Scientist: The target is a MafI family immunity protein from Acidipropionibacterium. The site is a mostly helical surface mixing acidic, polar and hydrophobic side chains, and the design is an 86-residue minibinder.

Target sequence: MDPDDRNAVYSALRDVAQMDGLPAEDSENVTSLLDVGELQVAFEILCTQLYEYDVVLTVDAMQDLQSCERLLHTDPKYLDCLRDSQEHGEGNAT

Starting binder: MVIAYRKIFRKVILSTTEAFVLARELKEGGEEIAQKVRDVYEEAKPYFSLEFGKGITEEDYKEAIKKLEEANKKLQKLIKEIKALL

This is the structural model for those sequences.
Amino acid sequence: MDPDDRNAVYSALRDVAQMDGLPAEDSENVTSLLDVGELQVAFEILCTQLYEYDVVLTVDAMQDLQSCERLLHTDPKYLDCLRDSQEHGEGNAT
Amino acid sequence: MVIAYRKIFRKVILSTTEAFVLARELKEGGEEIAQKVRDVYEEAKPYFSLEFGKGITEEDYKEAIKKLEEANKKLQKLIKEIKALL
Repeated sequence: MDPDDRNAVYSALRDVAQMDGLPAEDSENVTSLLDVGELQVAFEILCTQLYEYDVVLTVDAMQDLQSCERLLHTDPKYLDCLRDSQEHGEGNAT
Repeated sequence: MVIAYRKIFRKVILSTTEAFVLARELKEGGEEIAQKVRDVYEEAKPYFSLEFGKGITEEDYKEAIKKLEEANKKLQKLIKEIKALL
């Protein structure tokens, strides 16, 4: 991965890991993985914990995660599940 | 089963992170051990996403718990090996 792309992924995931609704222990865990260069592991765990805690994602946070998925070439299921969780929990008038 | 699953899942997450952090502290051999940690993580990863699926049975949770416990034992062994080398 290009060093500029690694830095972009690092910065994006570090910011998303600070979102309200994610427990501090999970934020610290993801940040530790980022700091040791395990960006894909950090991304996968972050997405899983955002899903587990039903964290409400801003449009910007979702866009950042989409960019990370593209750069990391990760399994699309992580964002597919998060996207579904946001729609079913938030955007539906039912 | 969900509570027991989430407990072992959290242990695996924490053990994985500790193992990666410790591997980076080694002067020699850290990358080889980090690859072993990644291998265990990849074995466990299918059971991380159990709750993404639908129709999850009690048997599915029991198998995931067993597999995550096995993964955690491997991670704890790696952590002990790393600490012996520091």

Colleague: All structures and outcomes here are computed, and none has been checked by experiment. Each variant changes the binder and is compared with the reference, the best design so far.

Scientist: What does F9T+T17L+K45R do?

Colleague: It ranks lower, so the start remains the reference. On the binder's first helix, Thr9 loses phenylalanine's contact with target Thr48, while Leu17 reaches target Ser32 but gives up a hydrogen bond to target Asn29. On the second helix, Arg45 keeps the salt bridge to target Glu44. Either loss could matter, as could binder Phe20 parting from target Val41.

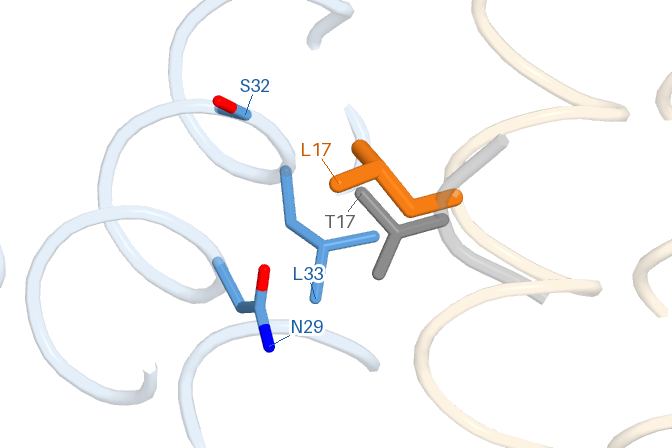
T17L beside target Asn29, Ser32 and Leu33, with the old side chain gray, the new one orange and target residues blue. In every panel, a dashed line is a polar contact in that particular model; the text goes by what most predictions agree on, which may be fewer bonds.

Scientist: And F48I, on the second helix?

Colleague: That ranks higher and becomes the reference. Both side chains only graze target Thr48, so their contacts don't explain it. Binder Phe9 gains contact with target Gln49, which suggests an indirect effect on packing.

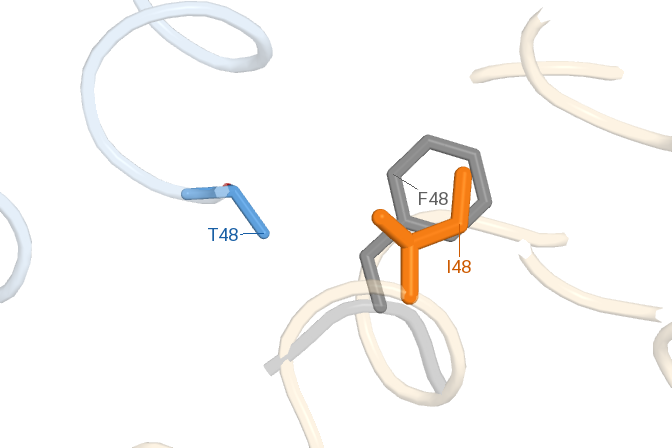
F48I beside target Thr48.

Scientist: How does F9T+Y41K+S49E fare?

Colleague: It ranks far lower and is dropped. Thr9 loses target Thr48 and Gln49. On the second helix, Tyr41 lies against target Val41, Glu44 and Ile45 and hydrogen-bonds to that glutamate; lysine makes a salt bridge there but loses the valine. Glu49 turns serine's hydrogen bond with target Lys77 into a salt bridge and bonds to target Tyr78, but brings negative charge near target Glu44. Lost aromatic packing and repulsion may both contribute.

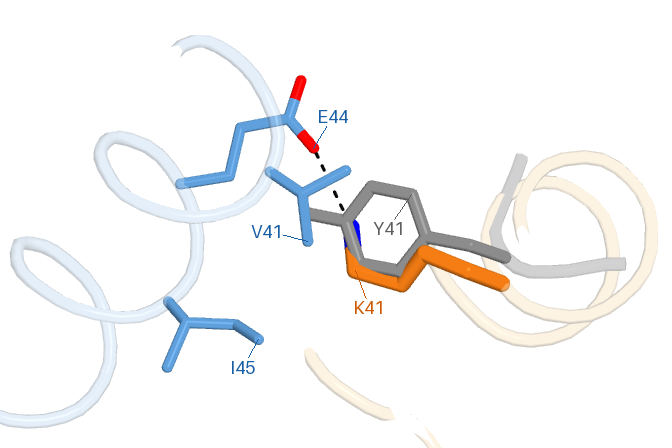
Y41K with target Val41, Glu44 and Ile45.

Scientist: What about R24K, late in the first helix?

Colleague: It ranks about level, so the reference stays. Lysine keeps arginine's contact with target Val36 but lacks its hydrogen bond to the backbone of target Asp35.

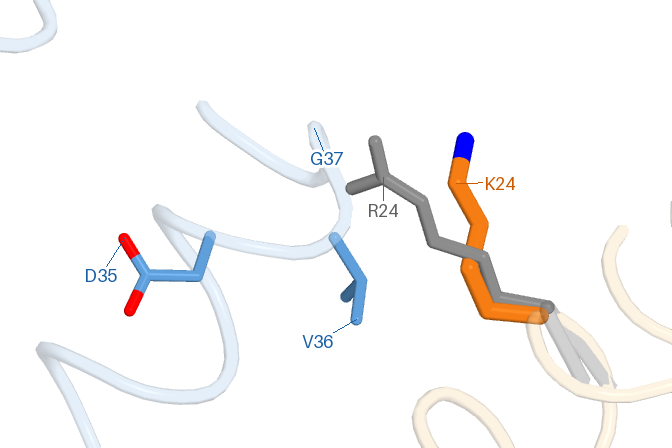
R24K near target Asp35, Val36 and Gly37.

Scientist: And a much shorter side chain, R24S?

Colleague: The ranking hardly moves. Even serine touches target Val36, so neither arginine's charge nor its hydrogen bond seems necessary.

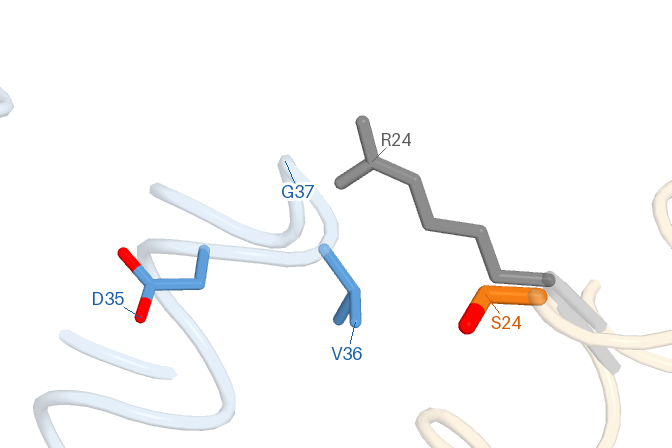
R24S near target Asp35, Val36 and Gly37.

Scientist: What happens with R10T, earlier on that helix?

Colleague: It roughly ties with the reference. Arg10 hydrogen-bonds to target Tyr53, whereas threonine makes no lasting contact, so that bond appears to add little.

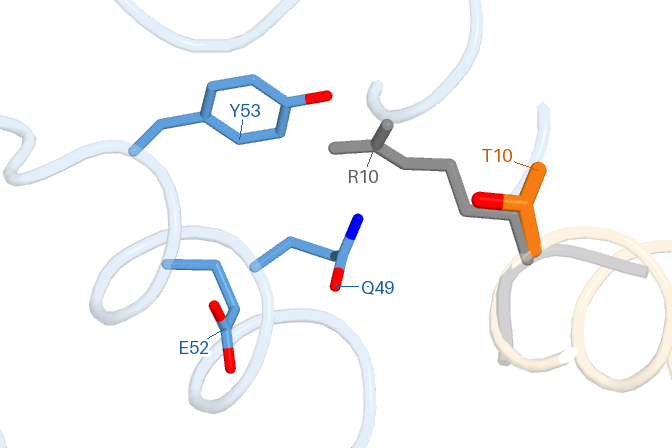
R10T with target Gln49, Glu52 and Tyr53.

Scientist: And an aromatic ring there, R10Y?

Colleague: By the score, it is about equal. Tyrosine trades the bond to target Tyr53 for packing against target Asp26.

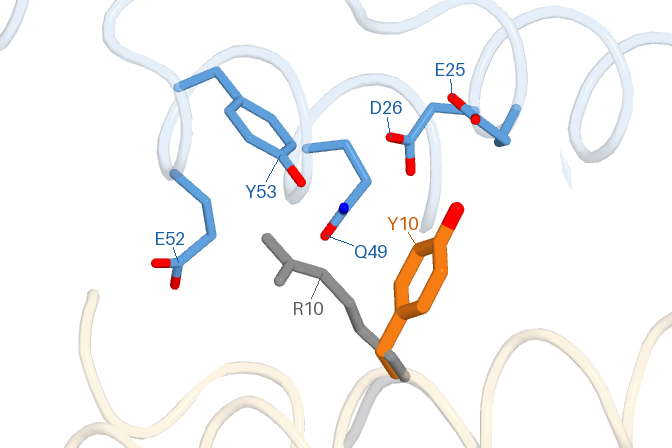
R10Y with target Glu25, Asp26 and Tyr53.

Scientist: What about keeping the charge, with R10K?

Colleague: It also ranks level, and Arg10 stays. Lysine forms salt bridges with target Glu25 and Asp26 in place of the tyrosine bond. Such pairs may gain little because the charges must shed water to meet.

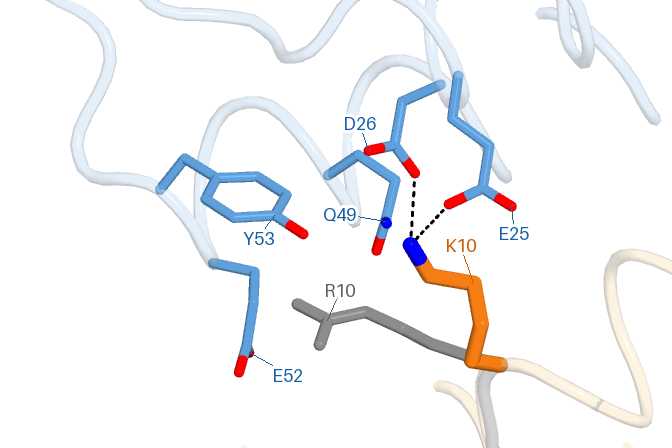
R10K with target Glu25, Asp26 and Tyr53.

Scientist: How does T17V compare?

Colleague: There is no real difference in rank. Valine has threonine's shape without the hydroxyl, so it still rests on target Asn29 and Leu33 but cannot hydrogen-bond to the asparagine. Losing that bond alone therefore seems unlikely to explain the earlier drop with F9T+T17L+K45R.

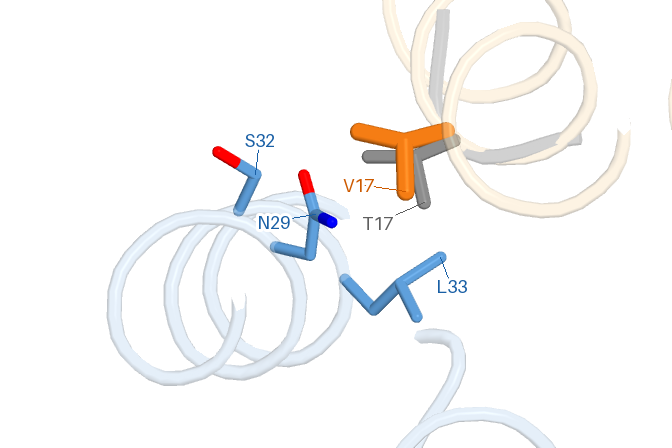
T17V beside target Asn29, Ser32 and Leu33.

Scientist: And R24F?

Colleague: It ranks alongside the reference. Like lysine and serine, phenylalanine keeps target Val36 and loses the bond to target Asp35, so this position appears to accept very different chemistry.

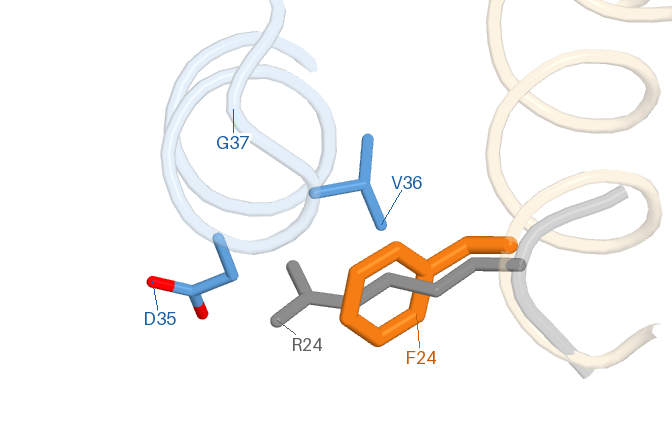
R24F near target Asp35, Val36 and Gly37.

Scientist: What comes of L14N+R24S+K54G?

Colleague: The rank is essentially unchanged, and none is carried forward. On the first helix, Leu14 only brushes target Glu25 and Asn29, while asparagine hydrogen-bonds to both. Binder Thr17 loses its own bond to target Asn29, perhaps offsetting that. Ser24 keeps target Val36, and loop position 54 has no stable contact either way.

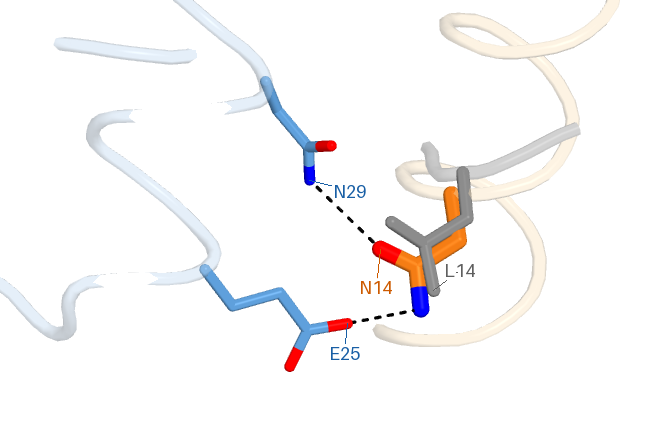
L14N with target Glu25 and Asn29.

Scientist: What about E51M, on the second helix?

Colleague: It comes out about even. The binder's glutamate makes a backbone hydrogen bond with target Tyr51 but sits near the like charge of target Glu52. Methionine packs against both residues, with no evident benefit from removing the charge.

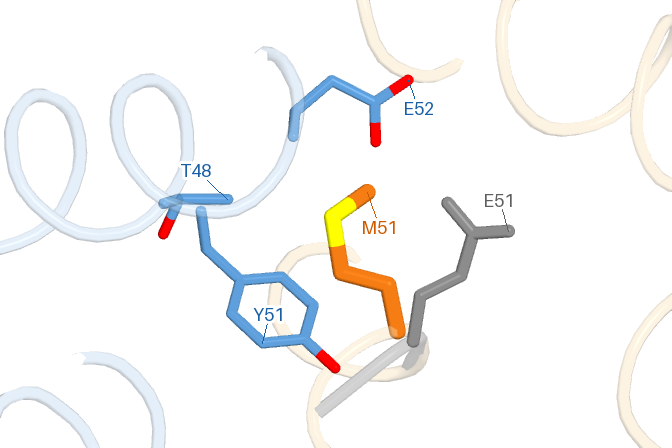
E51M with target Thr48, Tyr51 and Glu52.

Scientist: And R10V+F20A+R24K?

Colleague: That variant is far inferior by the score. On the first helix, Phe20 covers target Leu33, Glu38 and Val41, a patch alanine can scarcely reach. Val10 loses the bond to target Tyr53, and Lys24 the bond to target Asp35. Since R24K alone and other changes at position 10 are tolerated, the missing ring is the likeliest cause, though no variant isolates it.

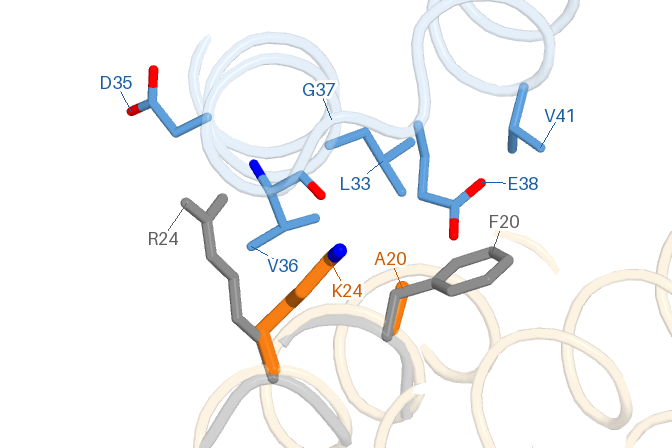
F20A and R24K with target Leu33, Val36, Glu38 and Val41.

Scientist: What does I13R do, midway along the first helix?

Colleague: It is superior by the score and becomes the reference, with F48I retained. Arginine keeps isoleucine's contact with target Ile45, adds a salt bridge to target Asp26, and both touches and hydrogen-bonds to target Gln49. Its long stem and charged tip seem to suit this mixed surface, although some contacts elsewhere disappear, including binder Phe9's with target Gln49.

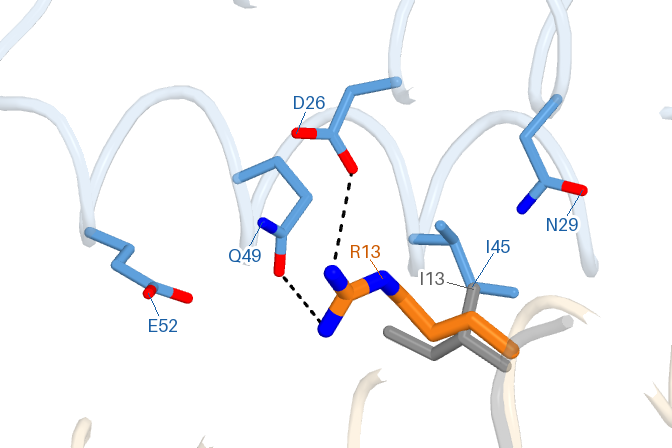
I13R with target Asp26, Ile45 and Gln49.

Scientist: How does R24S do on this reference?

Colleague: It ranks about the same and is not kept. Here arginine and serine both simply lean on target Val36.

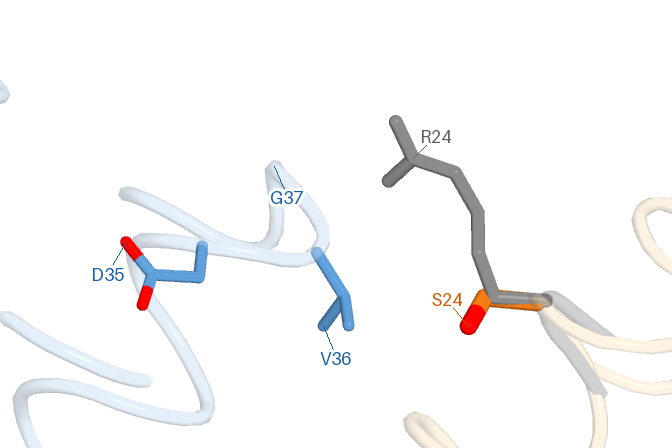
R24S beside target Asp35, Val36 and Gly37.

Scientist: And K45T?

Colleague: The ranking holds steady. Threonine gives up lysine's salt bridge and most of its contact with target Glu44. Binder Glu42 also no longer sits near that glutamate, so reduced repulsion may compensate.

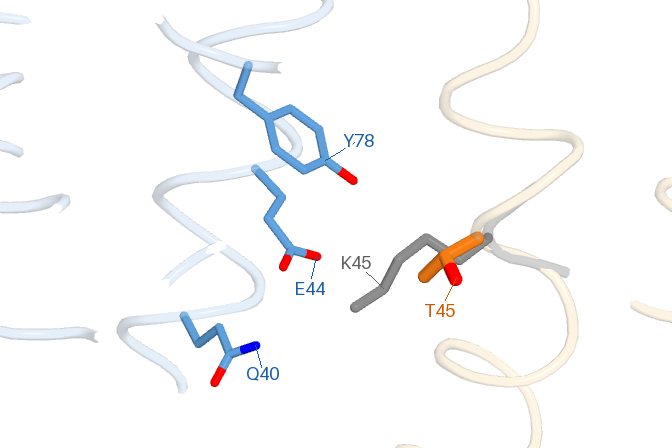
K45T with target Gln40, Glu44 and Tyr78.

Scientist: What about F9K+R13I+L14N?

Colleague: It ranks higher, and all three changes enter the reference. Lys9 preserves phenylalanine's packing against target Thr48 and adds a salt bridge to target Glu52. Ile13 gives up arginine's polar bonds but nestles against target Asn29, Ile45 and Gln49. Asn14 replaces leucine's contact with target Glu25 by hydrogen bonds to it and target Asn29. Nearby, binder Arg10 gains bonds to target Asp26 and Tyr53, while binder Thr17 loses its hydrogen bond. Lys9 is a plausible contributor, since R13I undoes a favorable change and L14N was earlier part of a tie, but the credit belongs to the combination.

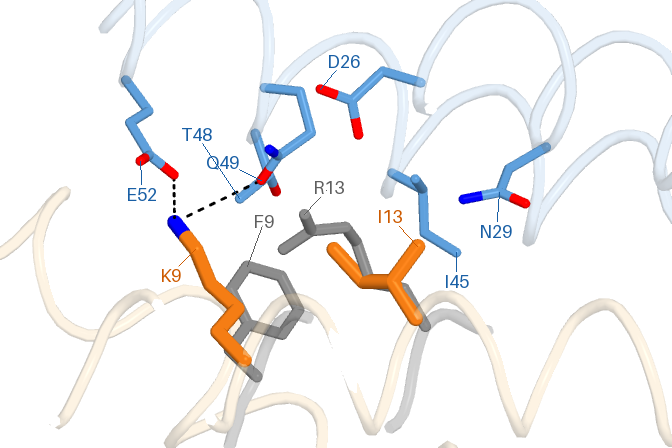
R13I and F9K with target Asp26, Asn29, Ile45, Thr48, Gln49 and Glu52.

Scientist: And R10H?

Colleague: It is about equal by the score, so the reference stands. Histidine exchanges arginine's salt bridges to target Glu25 and Asp26, and its bond to target Tyr53, for a hydrogen bond to target Glu52. Even a well-connected side chain can apparently be replaceable.

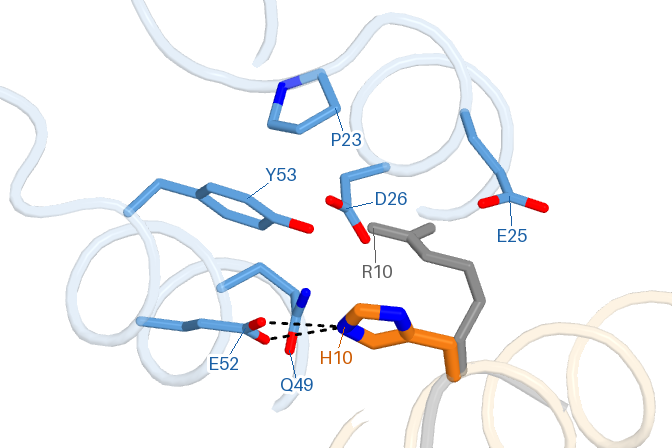
R10H with target Glu25, Asp26, Glu52 and Tyr53.

Scientist: Which design is best overall?

Colleague: The one carrying F9K+L14N+F48I relative to the start. It ranks far higher than the starting design, and its interface is predicted with confidence.

Its sequence: MVIAYRKIKRKVINSTTEAFVLARELKEGGEEIAQKVRDVYEEAKPYISLEFGKGITEEDYKEAIKKLEEANKKLQKLIKEIKALL

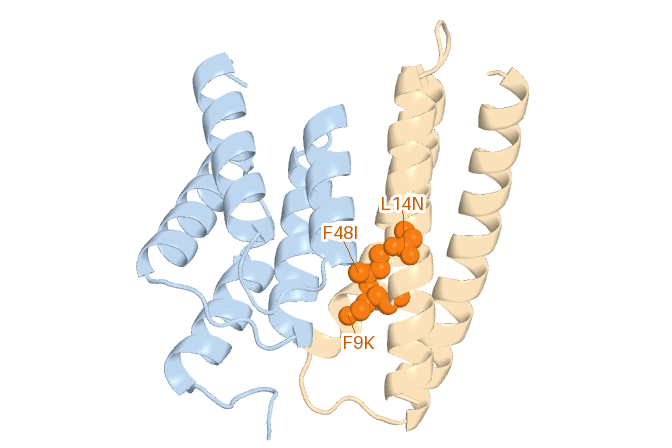
The whole final complex, with the target pale blue, the binder pale orange and side chains that differ from the start as orange spheres.

Scientist: So what does this target want from a binder?

Colleague: The predictions favor hydrophobic packing bordered by polar partners for the target's acidic residues. Binder Phe20 and Tyr41 cover the patch formed by target Leu33, Val41 and Ile45. Binder Phe52, never varied, lies against target Thr48, Tyr51, Tyr78 and Cys81.

On the binder, position 9 seems to need enough length to reach target Thr48, and lysine also pairs with target Glu52. Position 13 packs against target Ile45: arginine is superior as a single change, though the best design has isoleucine alongside Lys9 and the hydrogen-bonding Asn14. Isoleucine is favored over phenylalanine at 48. Positions 10 and 24 tolerate varied side chains, so an extra salt bridge is no guarantee of a higher rank.

The predictions argue against shrinking Phe20, placing threonine at 9, or replacing Tyr41 with lysine while adding an acid near target Glu44, though each of those warnings comes from changes made in combination.